Reading an antibody interface on ATG27

The binder covers a largely polar surface of autophagy-related protein 27 (ATG27) from Vanderwaltozyma polyspora. One side is the start of the target chain, partly helical and rich in asparagine and basic residues. Beside it lie loops and strands bearing acidic and aromatic side chains.

Target sequence: LKCANNRVLRKYHIDKHSAKKSVARDTPPSKTTEKWYVNPCEEHPADDIYDGCDKSDDICGIVMVDLPVFNKDPFVIKRIEATDMASFTATEESNALVLRYTGISWGQNMVAANIRYFCDKNSNEDEITSSIWANNDISIIIKGPSGCKK

The binder is an antibody Fv, and its starting sequences are: VH: QVQLVQSGAEVKKPGSSVKVSCKASGYTFTDYLMNWVRQAPGQGLEWIGQIWPGDSDTRYNAKFQGRVTITVDKSTTTAYMELSSLRSEDTAVYFCARLELEGLTMAFDIWGQGTTVTVSS VL: DIQMTQSPSSLSASVGDRVTITCKASQSIRSYLNWYQQKPGKAPKFLIYKASSLQSGVPDRFSGSGSGTDFTLTISSLQPEDFATYFCQQYYKYPYTFGQGTKLEIK

The predicted pose of the binder on its target:
Amino acid sequence: LKCANNRVLRKYHIDKHSAKKSVARDTPPSKTTEKWYVNPCEEHPADDIYDGCDKSDDICGIVMVDLPVFNKDPFVIKRIEATDMASFTATEESNALVLRYTGISWGQNMVAANIRYFCDKNSNEDEITSSIWANNDISIIIKGPSGCKK
Amino acid sequence: QVQLVQSGAEVKKPGSSVKVSCKASGYTFTDYLMNWVRQAPGQGLEWIGQIWPGDSDTRYNAKFQGRVTITVDKSTTTAYMELSSLRSEDTAVYFCARLELEGLTMAFDIWGQGTTVTVSS
Amino acid sequence: DIQMTQSPSSLSASVGDRVTITCKASQSIRSYLNWYQQKPGKAPKFLIYKASSLQSGVPDRFSGSGSGTDFTLTISSLQPEDFATYFCQQYYKYPYTFGQGTKLEIK
């Protein structure tokens, strides 16, 4: 009920959706893949999430490196996880619903995550459209019904 | 000082209705959910329903749906719970309780003193 | 509805004893569990949220643990003021549901 009883989130359809995305970036001689799973309300977990993610996670991020020129198997270089114990705040910024998670562990570092939801009334599903790293923070942009007010 | 002060004890006959009041003070009334919980003699706690005081949005336990109405008066910072078609098993102490909404807490942090409702023929 | 089952229903203990009370949910509630203390004729008092986090002003002899379906409230060294009834409560899904209570009495 953490979304239904949140002063900001209760106004949105966010409690009915989760989102996942795999994003690849060319970094020759390697290829970097980021796999993201976002389910802040924990009520509608995706059926098929990435290996290394838990359906109970609010946020799961896995960053992998692939060295295809050397014919090596991909390996994980980062794993980011915000569980149901993670603190977050929800705010409205202009045309976006923003969830900010703090205190996320990544190795010996602490990172923050900003999940920005933009309304797309023409979609039945949330889509992660970008993931951007800055100053040990991850910003994830989601377009879909979750960003739309009820 | 944050407090919830409830109306006094009631004795009712089966089939009648009761309306319990809960006056809130010491905090911004519209910033917190108001809830109603009851406790039958010697028994556990049972959630009845809740209201968002700012827009009067309500949710009820299905057990009470159709018999309970929760309302607020923002000008007096008072919540009300009305239970109709009373039966002997509705005999209980009725509490109002504020729900803390910040972060991970989401708990009933402030309770009224309770209102005893006795249903007897 | 998610049923919350506490055990034991009652127990007797002496000042200074370590006391453990359990709460079991009929389905996973992850960590969305609160604990309350209630003395006779009084409203419940909030103690622990999110299974293990102490509310401000609660003595550190109280602790909570567990996740999923099995939860524990522990009082490490019982004091005279701790004799009361204790309730767990889930807030994972509507309706909110409470355990039946555990009455802690002086031996």
């Amino acid at each position: 009920l953490k979304c239904a009883n949140n002063r900001v989130l209760r106004k949105y359809h966010i409690d009915k959706h989760s989102a996942k995305k795999s994003v690849a970036r060319d970094t020759p001689p390697s290829k970097t893949t980021e796999k993201w799973y976002v389910n802040p309300c924990e009520e509608h977990p995706a059926d098929d999430i990435y290996d290394g993610c838990d359906k109970s996670d609010d946020i799961c991020g896995i960053v992998m490196v692939d060295l295809p020129v050397f014919n090596k198997d991909p390996f994980v270089i980062k794993r980011i996880e915000a569980t149901d114990m993670a603190s977050f705040t929800a705010t409205e910024e202009s045309n976006a619903l923003v969830l900010r998670y703090t205190g996320i562990s990544w190795g010996q570092n602490m990172v923050a995550a900003n999940i920005r939801y933009f309304c797309d009334k023409n979609s039945n599903e949330d889509e992660i459209t970008s993931s951007i790293w800055a100053n040990n923070d991850i910003s994830i942009i989601i377009k879909g019904p979750s960003g739309c007010k009820k | 000082q944050v407090q919830l002060v409830q109306s006094g004890a009631e004795v009712k006959k089966p089939g009648s209705s009761v309306k319990v009041s809960c006056k809130a003070s010491g905090y911004t009334f519209t910033d917190y959910l108001m809830n109603w919980v009851r406790q039958a003699p010697g028994q556990g706690l049972e959630w009845i329903g809740q209201i968002w005081p700012g827009d009067s949005d309500t949710r009820y336990n299905a057990k009470f749906q159709g018999r309970v109405t929760i309302t607020v008066d923002k000008s007096t910072t008072t919540a009300y719970m009305e239970l109709s078609s009373l039966r002997s098993e509705d005999t209980a102490v009725y509490f109002c309780a504020r729900l803390e909404l910040e972060g991970l807490t989401m708990a009933f942090d402030i309770w009224g003193q309770g209102t005893t409702v006795t249903v007897s023929s | 509805d998610i049923q919350m089952t506490q055990s034991p229903s009652s127990l007797s203990a002496s000042v200074g004893d370590r006391v453990t009370i359990t709460c079991k949910a009929s389905q996973s509630i992850r960590s969305y569990l609160n604990w309350y203390q209630q003395k006779p004729g009084k409203a419940p008092k909030f103690l622990i949220y999110k299974a293990s986090s102490l509310q401000s002003g609660v003595p550190d002899r109280f602790s909570g643990s567990g996740s999923g379906t099995d939860f524990t409230l522990t009082i490490s060294s019982l004091q005279p003021e701790d004799f009361a009834t204790y309730f767990c409560q889930q807030y994972y899904k509507y309706p909110y549901t409470f355990g039946q209570g555990t009455k802690l009495e002086i031996k």

The prefixes H: and L: mark the binder's heavy and light chains, and residues without a prefix belong to the target. Numbering is sequential along each chain. At the outset, the heavy-chain loops face Lys2, Asn5, Arg7 and Arg10, CDR-L3 meets Leu1 and Asn5, and the other light-chain loops reach Glu42 and Asp84. Every structure and every change in binding here comes from computation, not measurement.

Step 1. In CDR-H3, H:Leu99 rests against Asn5 and H:Met106 against Lys2. Is H:L99Y + H:M106K harmful or helpful? Result: Harmful, by prediction, so the starting sequence remains the working design. The variant cannot be placed reliably on the target, leaving no new contacts to read. A lysine might repel Lys2, or a tyrosine might crowd Asn5, but the two effects cannot be separated.

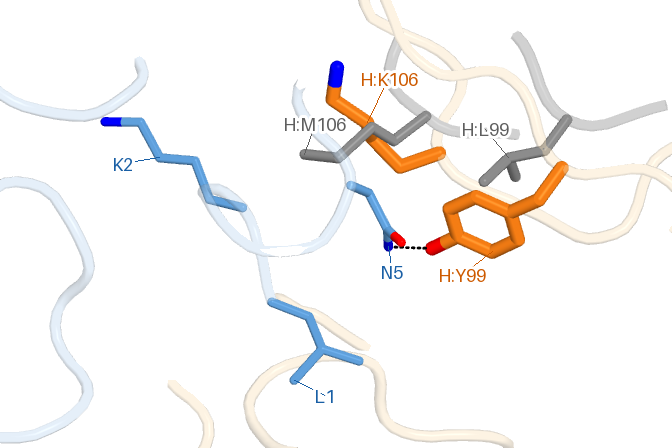
H:L99Y + H:M106K near Leu1, Lys2 and Asn5, with old side chains in gray, new ones in orange and target residues in blue. The close-ups each come from a single predicted structure, whose polar contacts are dashed; the text follows the consensus of the predictions, so the two can differ.

Step 2. L:Lys50 in CDR-L2 hydrogen-bonds to the Asp84 backbone and lies against Met85, while L:Lys93 in CDR-L3 only grazes Leu1. May I ask whether L:K50N + L:K93W is bad news for binding? Result: No, the prediction is neither good nor bad, and the pair is not kept. The asparagine all but lets go of Asp84 and Met85, while the tryptophan settles against Leu1 and Glu43. Contacts also come and go elsewhere, so gains and losses may cancel.

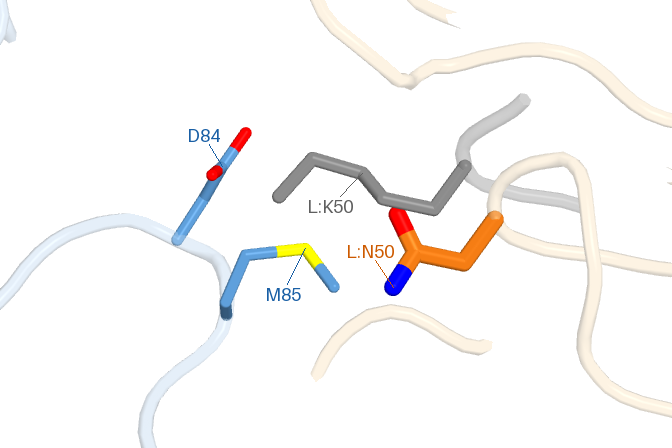
L:K50N beside the target's Asp84 and Met85.

Step 3. Back in CDR-H3, H:Leu101 touches Asn5 and H:Met106 touches Lys2. What happens to binding if we go with H:L101V + H:M106E? Result: It is predicted to improve, and both mutations enter the working design. The valine still touches Asn5, and the glutamate lies against Asn5 and hydrogen-bonds to it, although H:Leu33 and H:Leu99 lose touch with that residue. A polar partner plausibly suits the asparagine's amide better than hydrocarbon does, but neither mutation can take the credit alone.

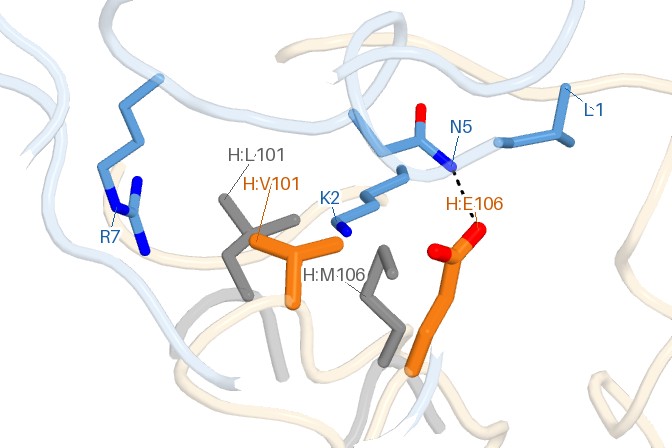
H:L101V + H:M106E with the target's Leu1, Lys2, Asn5 and Arg7.

Step 4. H:Trp52 in CDR-H2 lies across Asn5, Arg7 and Arg10. Is H:W52Y a gain-of-affinity mutation? Result: No, predicted affinity falls sharply, and the tryptophan stays. No dependable bound arrangement emerges. With the present neighbours, the smaller ring probably cannot replace the broad face that tryptophan offers to amide and guanidinium groups.

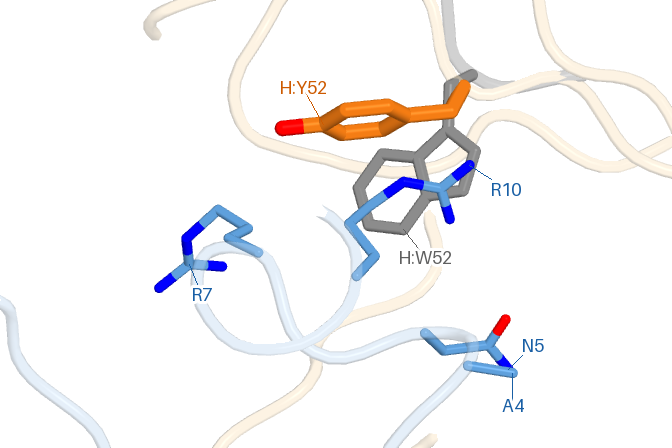
H:W52Y with the target's Ala4, Asn5, Arg7 and Arg10.

Step 5. L:Tyr32 in CDR-L1 hydrogen-bonds to Glu42. Does L:Y32H harm or help? Result: Neither, apparently, as modelled binding is about the same, and the tyrosine stays. The histidine contacts Asp84 instead and hydrogen-bonds to it. Exchanging one acidic partner for another may be an even trade.

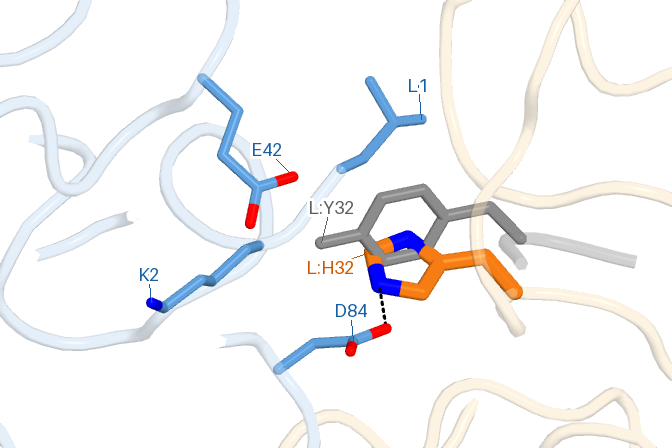
L:Y32H among the target's Leu1, Lys2, Glu42 and Asp84.

Step 6. H:Asp55 in CDR-H2 forms a salt bridge with Arg10. Would you say H:D55M is bad news for binding? Result: Yes, the prediction is very bad news, and the working design is unchanged. The modelled complex is too uncertain to show where the methionine goes. An uncharged side chain cannot form the salt bridge, however, which is the likely cost.

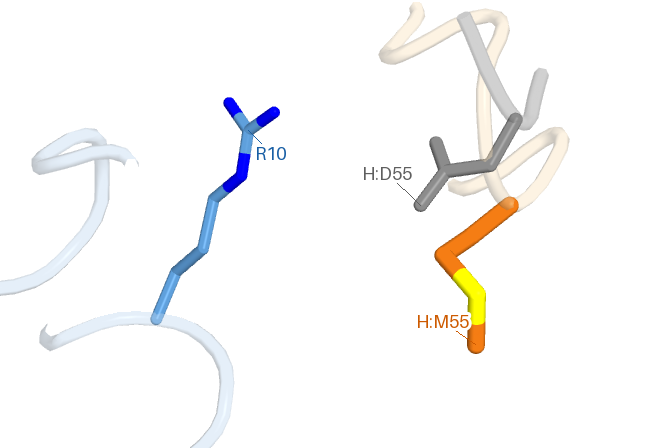
H:D55M beside the target's Arg10.

Step 7. H:Leu104 in CDR-H3 only brushes Met85 and Ala86. What becomes of binding with H:L104W? Result: Computed binding improves, and the mutation is carried forward. The tryptophan lies against Lys2, Asp84, Phe88 and Tyr101, and L:Tyr32 gains a hydrogen bond to Asp84. The large ring seems to fill a partly aromatic patch that leucine could not reach, outweighing a lost salt bridge between H:Glu102 and Arg7.

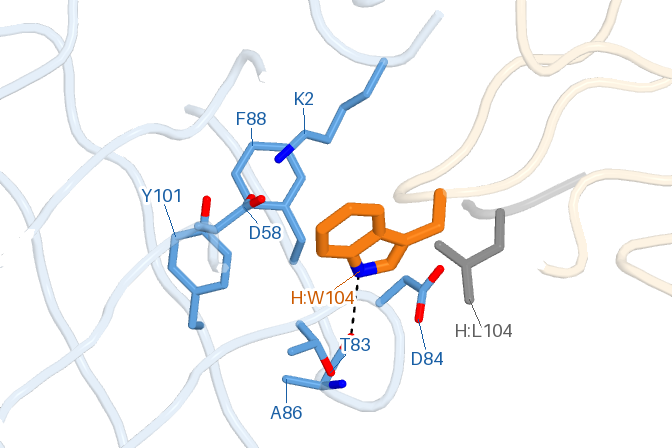
H:L104W with target residues including Lys2, Asp84, Phe88 and Tyr101.

Step 8. H:Glu106 sits against Asn5 and hydrogen-bonds to it. Does H:E106D bring a gain of affinity? Result: No, it greatly reduces predicted affinity, so the glutamate stays. The aspartate keeps the hydrogen bond but not the close fit, and H:Trp104 parts from Tyr101 while other CDR-H3 residues gain contacts with Arg7. Since the charge is the same, length is the likely issue: the loop may have to shift for the shorter acid to reach.

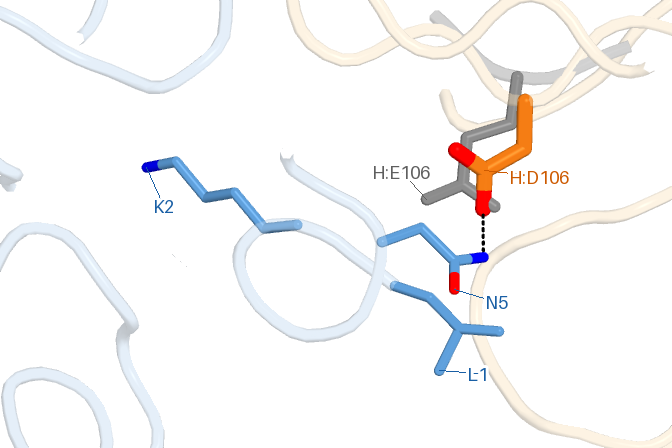
H:E106D near the target's Leu1, Lys2 and Asn5.

Step 9. L:Arg30 in CDR-L1 makes a salt bridge with Glu42. Is L:R30N helpful or harmful? Result: Very harmful, according to the prediction, and it is not kept. The asparagine offers Glu42 only a neutral hydrogen bond. Elsewhere, H:Trp104 loses Tyr101 and L:Tyr96 loses Leu1. This acidic part of the target probably calls for a long, positively charged partner.

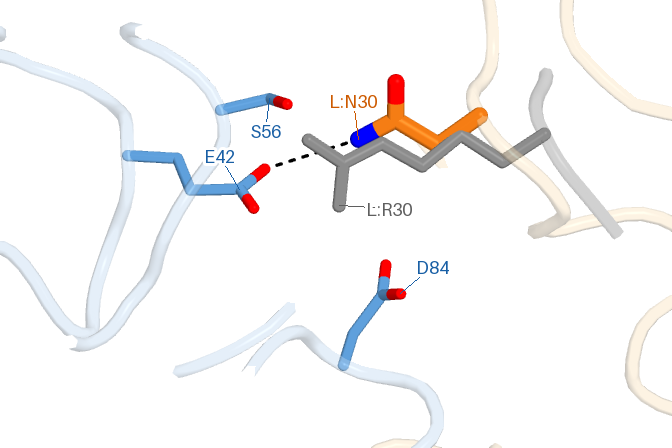
L:R30N with the target's Glu42, Ser56 and Asp84.

Step 10. H:Trp104 nestles among Lys2, Asp84, Phe88 and Tyr101, while L:Lys93 hardly reaches Leu1. If you don't mind my asking, is H:W104M + L:K93F bad news? Result: Yes, binding is expected to weaken, and both are set aside. The methionine finds no lasting contact, the phenylalanine still only skims Leu1, and L:Tyr32 loses Asp84. Removal of the tryptophan ring looks the likelier cause, though this pair does not isolate it.

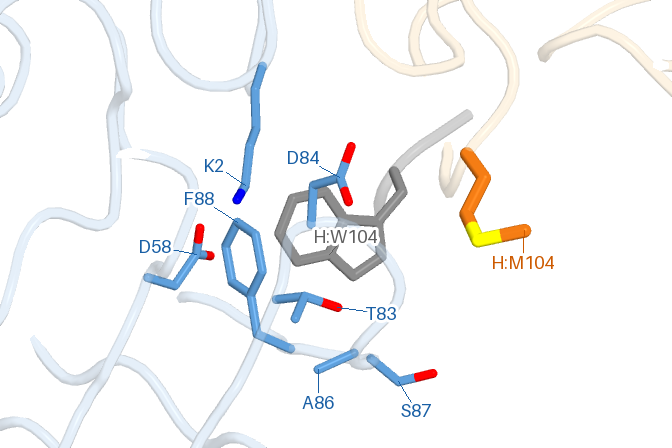
H:W104M with target residues including Lys2, Asp58, Asp84 and Phe88.

Step 11. H:Leu33 in CDR-H1 touches Asn5, and L:Lys93 remains at the fringe of Leu1. What happens if we choose H:L33W + L:K93S? Result: Predicted binding improves, and both join the working design. The new tryptophan hydrogen-bonds to the Asn5 backbone and lies against Asn5 and Arg10, while H:Trp52 gives up its Asn5 contact. The serine scarcely meets Leu1. The contacts point to the indole, which supplies both a flat surface and a hydrogen-bond donor, but the serine may contribute too.

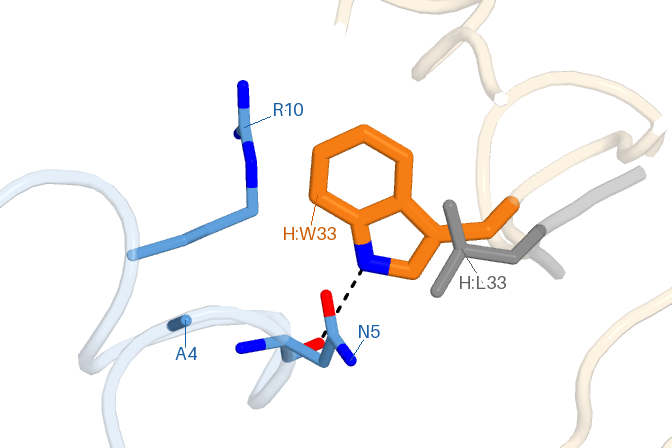
H:L33W with the target's Ala4, Asn5 and Arg10.

Step 12. H:Asp31 in CDR-H1 now only grazes Arg7, while L:Tyr94 in CDR-L3 rests on Leu1 and hydrogen-bonds to Asn5. Is H:D31Y + L:Y94W a gain-of-affinity pair? Result: No, predicted affinity is roughly unchanged, and neither is adopted. H:Tyr31 leans on Arg7, and L:Trp94 covers Leu1 and Ala4 but lacks the bond to Asn5. Added surface may simply offset the lost polar contact.

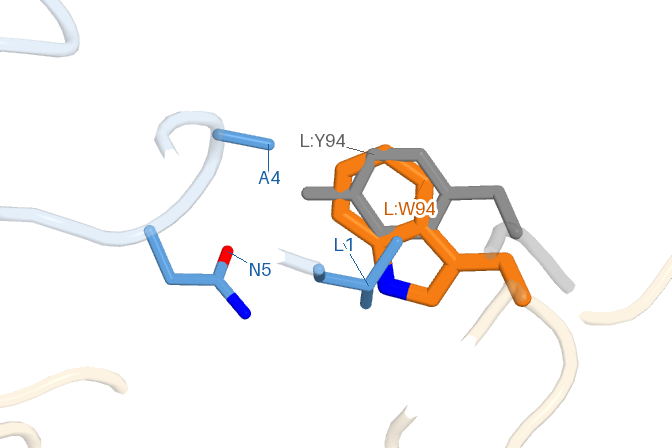
L:Y94W with the target's Leu1, Ala4 and Asn5.

Step 13. H:Asp55 pairs with Arg10, and L:Lys50 touches Asp84 and hydrogen-bonds to its backbone. Is H:D55E + L:K50R harmful or helpful? Result: Harmful, the computation suggests, so the working design stands. Both new residues keep the old interactions, so their own contacts do not explain the loss. Elsewhere, H:Arg59 replaces H:Gln50 as a hydrogen-bond partner of Asn5, and H:Trp104 loses Tyr101. The larger side chains may therefore nudge the overall fit.

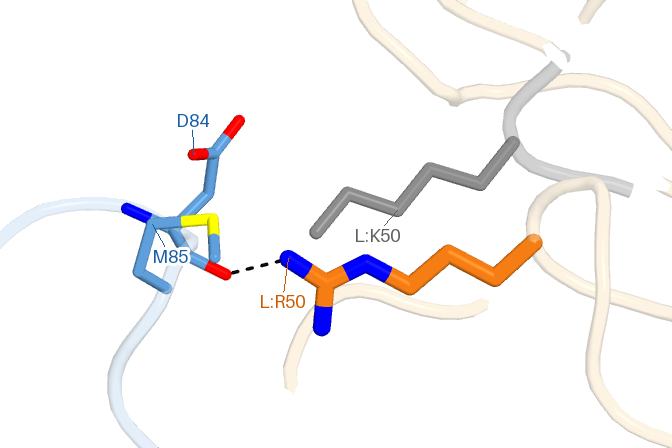
L:K50R beside the target's Asp84 and Met85.

Step 14. H:Trp52 now lies against Arg7 and Arg10, and L:Tyr94 still touches Leu1 and bonds to Asn5. May I ask whether H:W52Y + L:Y94M is bad news for binding? Result: No, it is predicted to be neither good nor bad, and the pair is not kept. The tyrosine retains Arg10 and the methionine retains Leu1, while H:Arg59 gains contacts with Ala4 and Asn5. Why is H:W52Y tolerated here and so costly in step 4? Perhaps H:Trp33 now shares the work at Asn5 and Arg10, although the other sequence differences leave that uncertain.

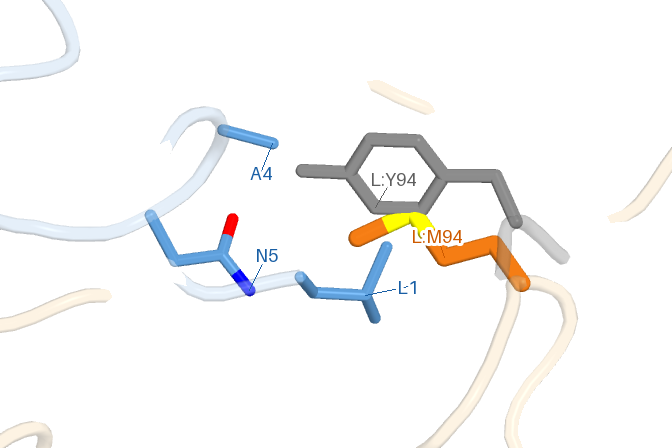
L:Y94M with the target's Leu1, Ala4 and Asn5.

The best design of the series is the working design from step 11, carrying H:L33W + H:L101V + H:L104W + H:M106E + L:K93S. It is predicted to bind far better than the start, and its interface is modelled with moderate confidence.

Final sequences: VH: QVQLVQSGAEVKKPGSSVKVSCKASGYTFTDYWMNWVRQAPGQGLEWIGQIWPGDSDTRYNAKFQGRVTITVDKSTTTAYMELSSLRSEDTAVYFCARLEVEGWTEAFDIWGQGTTVTVSS VL: DIQMTQSPSSLSASVGDRVTITCKASQSIRSYLNWYQQKPGKAPKFLIYKASSLQSGVPDRFSGSGSGTDFTLTISSLQPEDFATYFCQQYYSYPYTFGQGTKLEIK

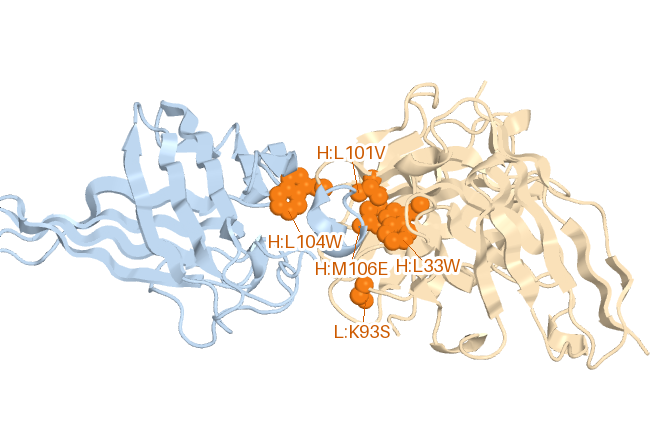
The whole final complex, with the target in pale blue, the binder in pale orange and the side chains that differ from the start as orange spheres.

What, then, does this target want from a binder? The predictions favor tryptophan at H:104, against the patch around Lys2, Asp84, Phe88 and Tyr101, and broad aromatic rings at H:33 and H:52, over Asn5, Arg7 and Arg10. Around Asn5 they favor hydrogen-bonding partners with enough reach, notably glutamate at H:106, while the CDR-L3 tyrosines also cover Leu1. They favor matched charges too, with aspartates at H:55 and H:57 facing Arg10 and arginine at L:30 facing Glu42 and Asp84. L:32 and L:94 appear more forgiving, though the latter changes only in paired mutations.

The predictions argue against removing the charge at H:55 or L:30, shortening the acid at H:106, giving up the ring at H:104, or shrinking H:52 while H:33 is still leucine. Even a swap that preserves charge can weaken predicted binding here, so side-chain length deserves as much attention as chemistry.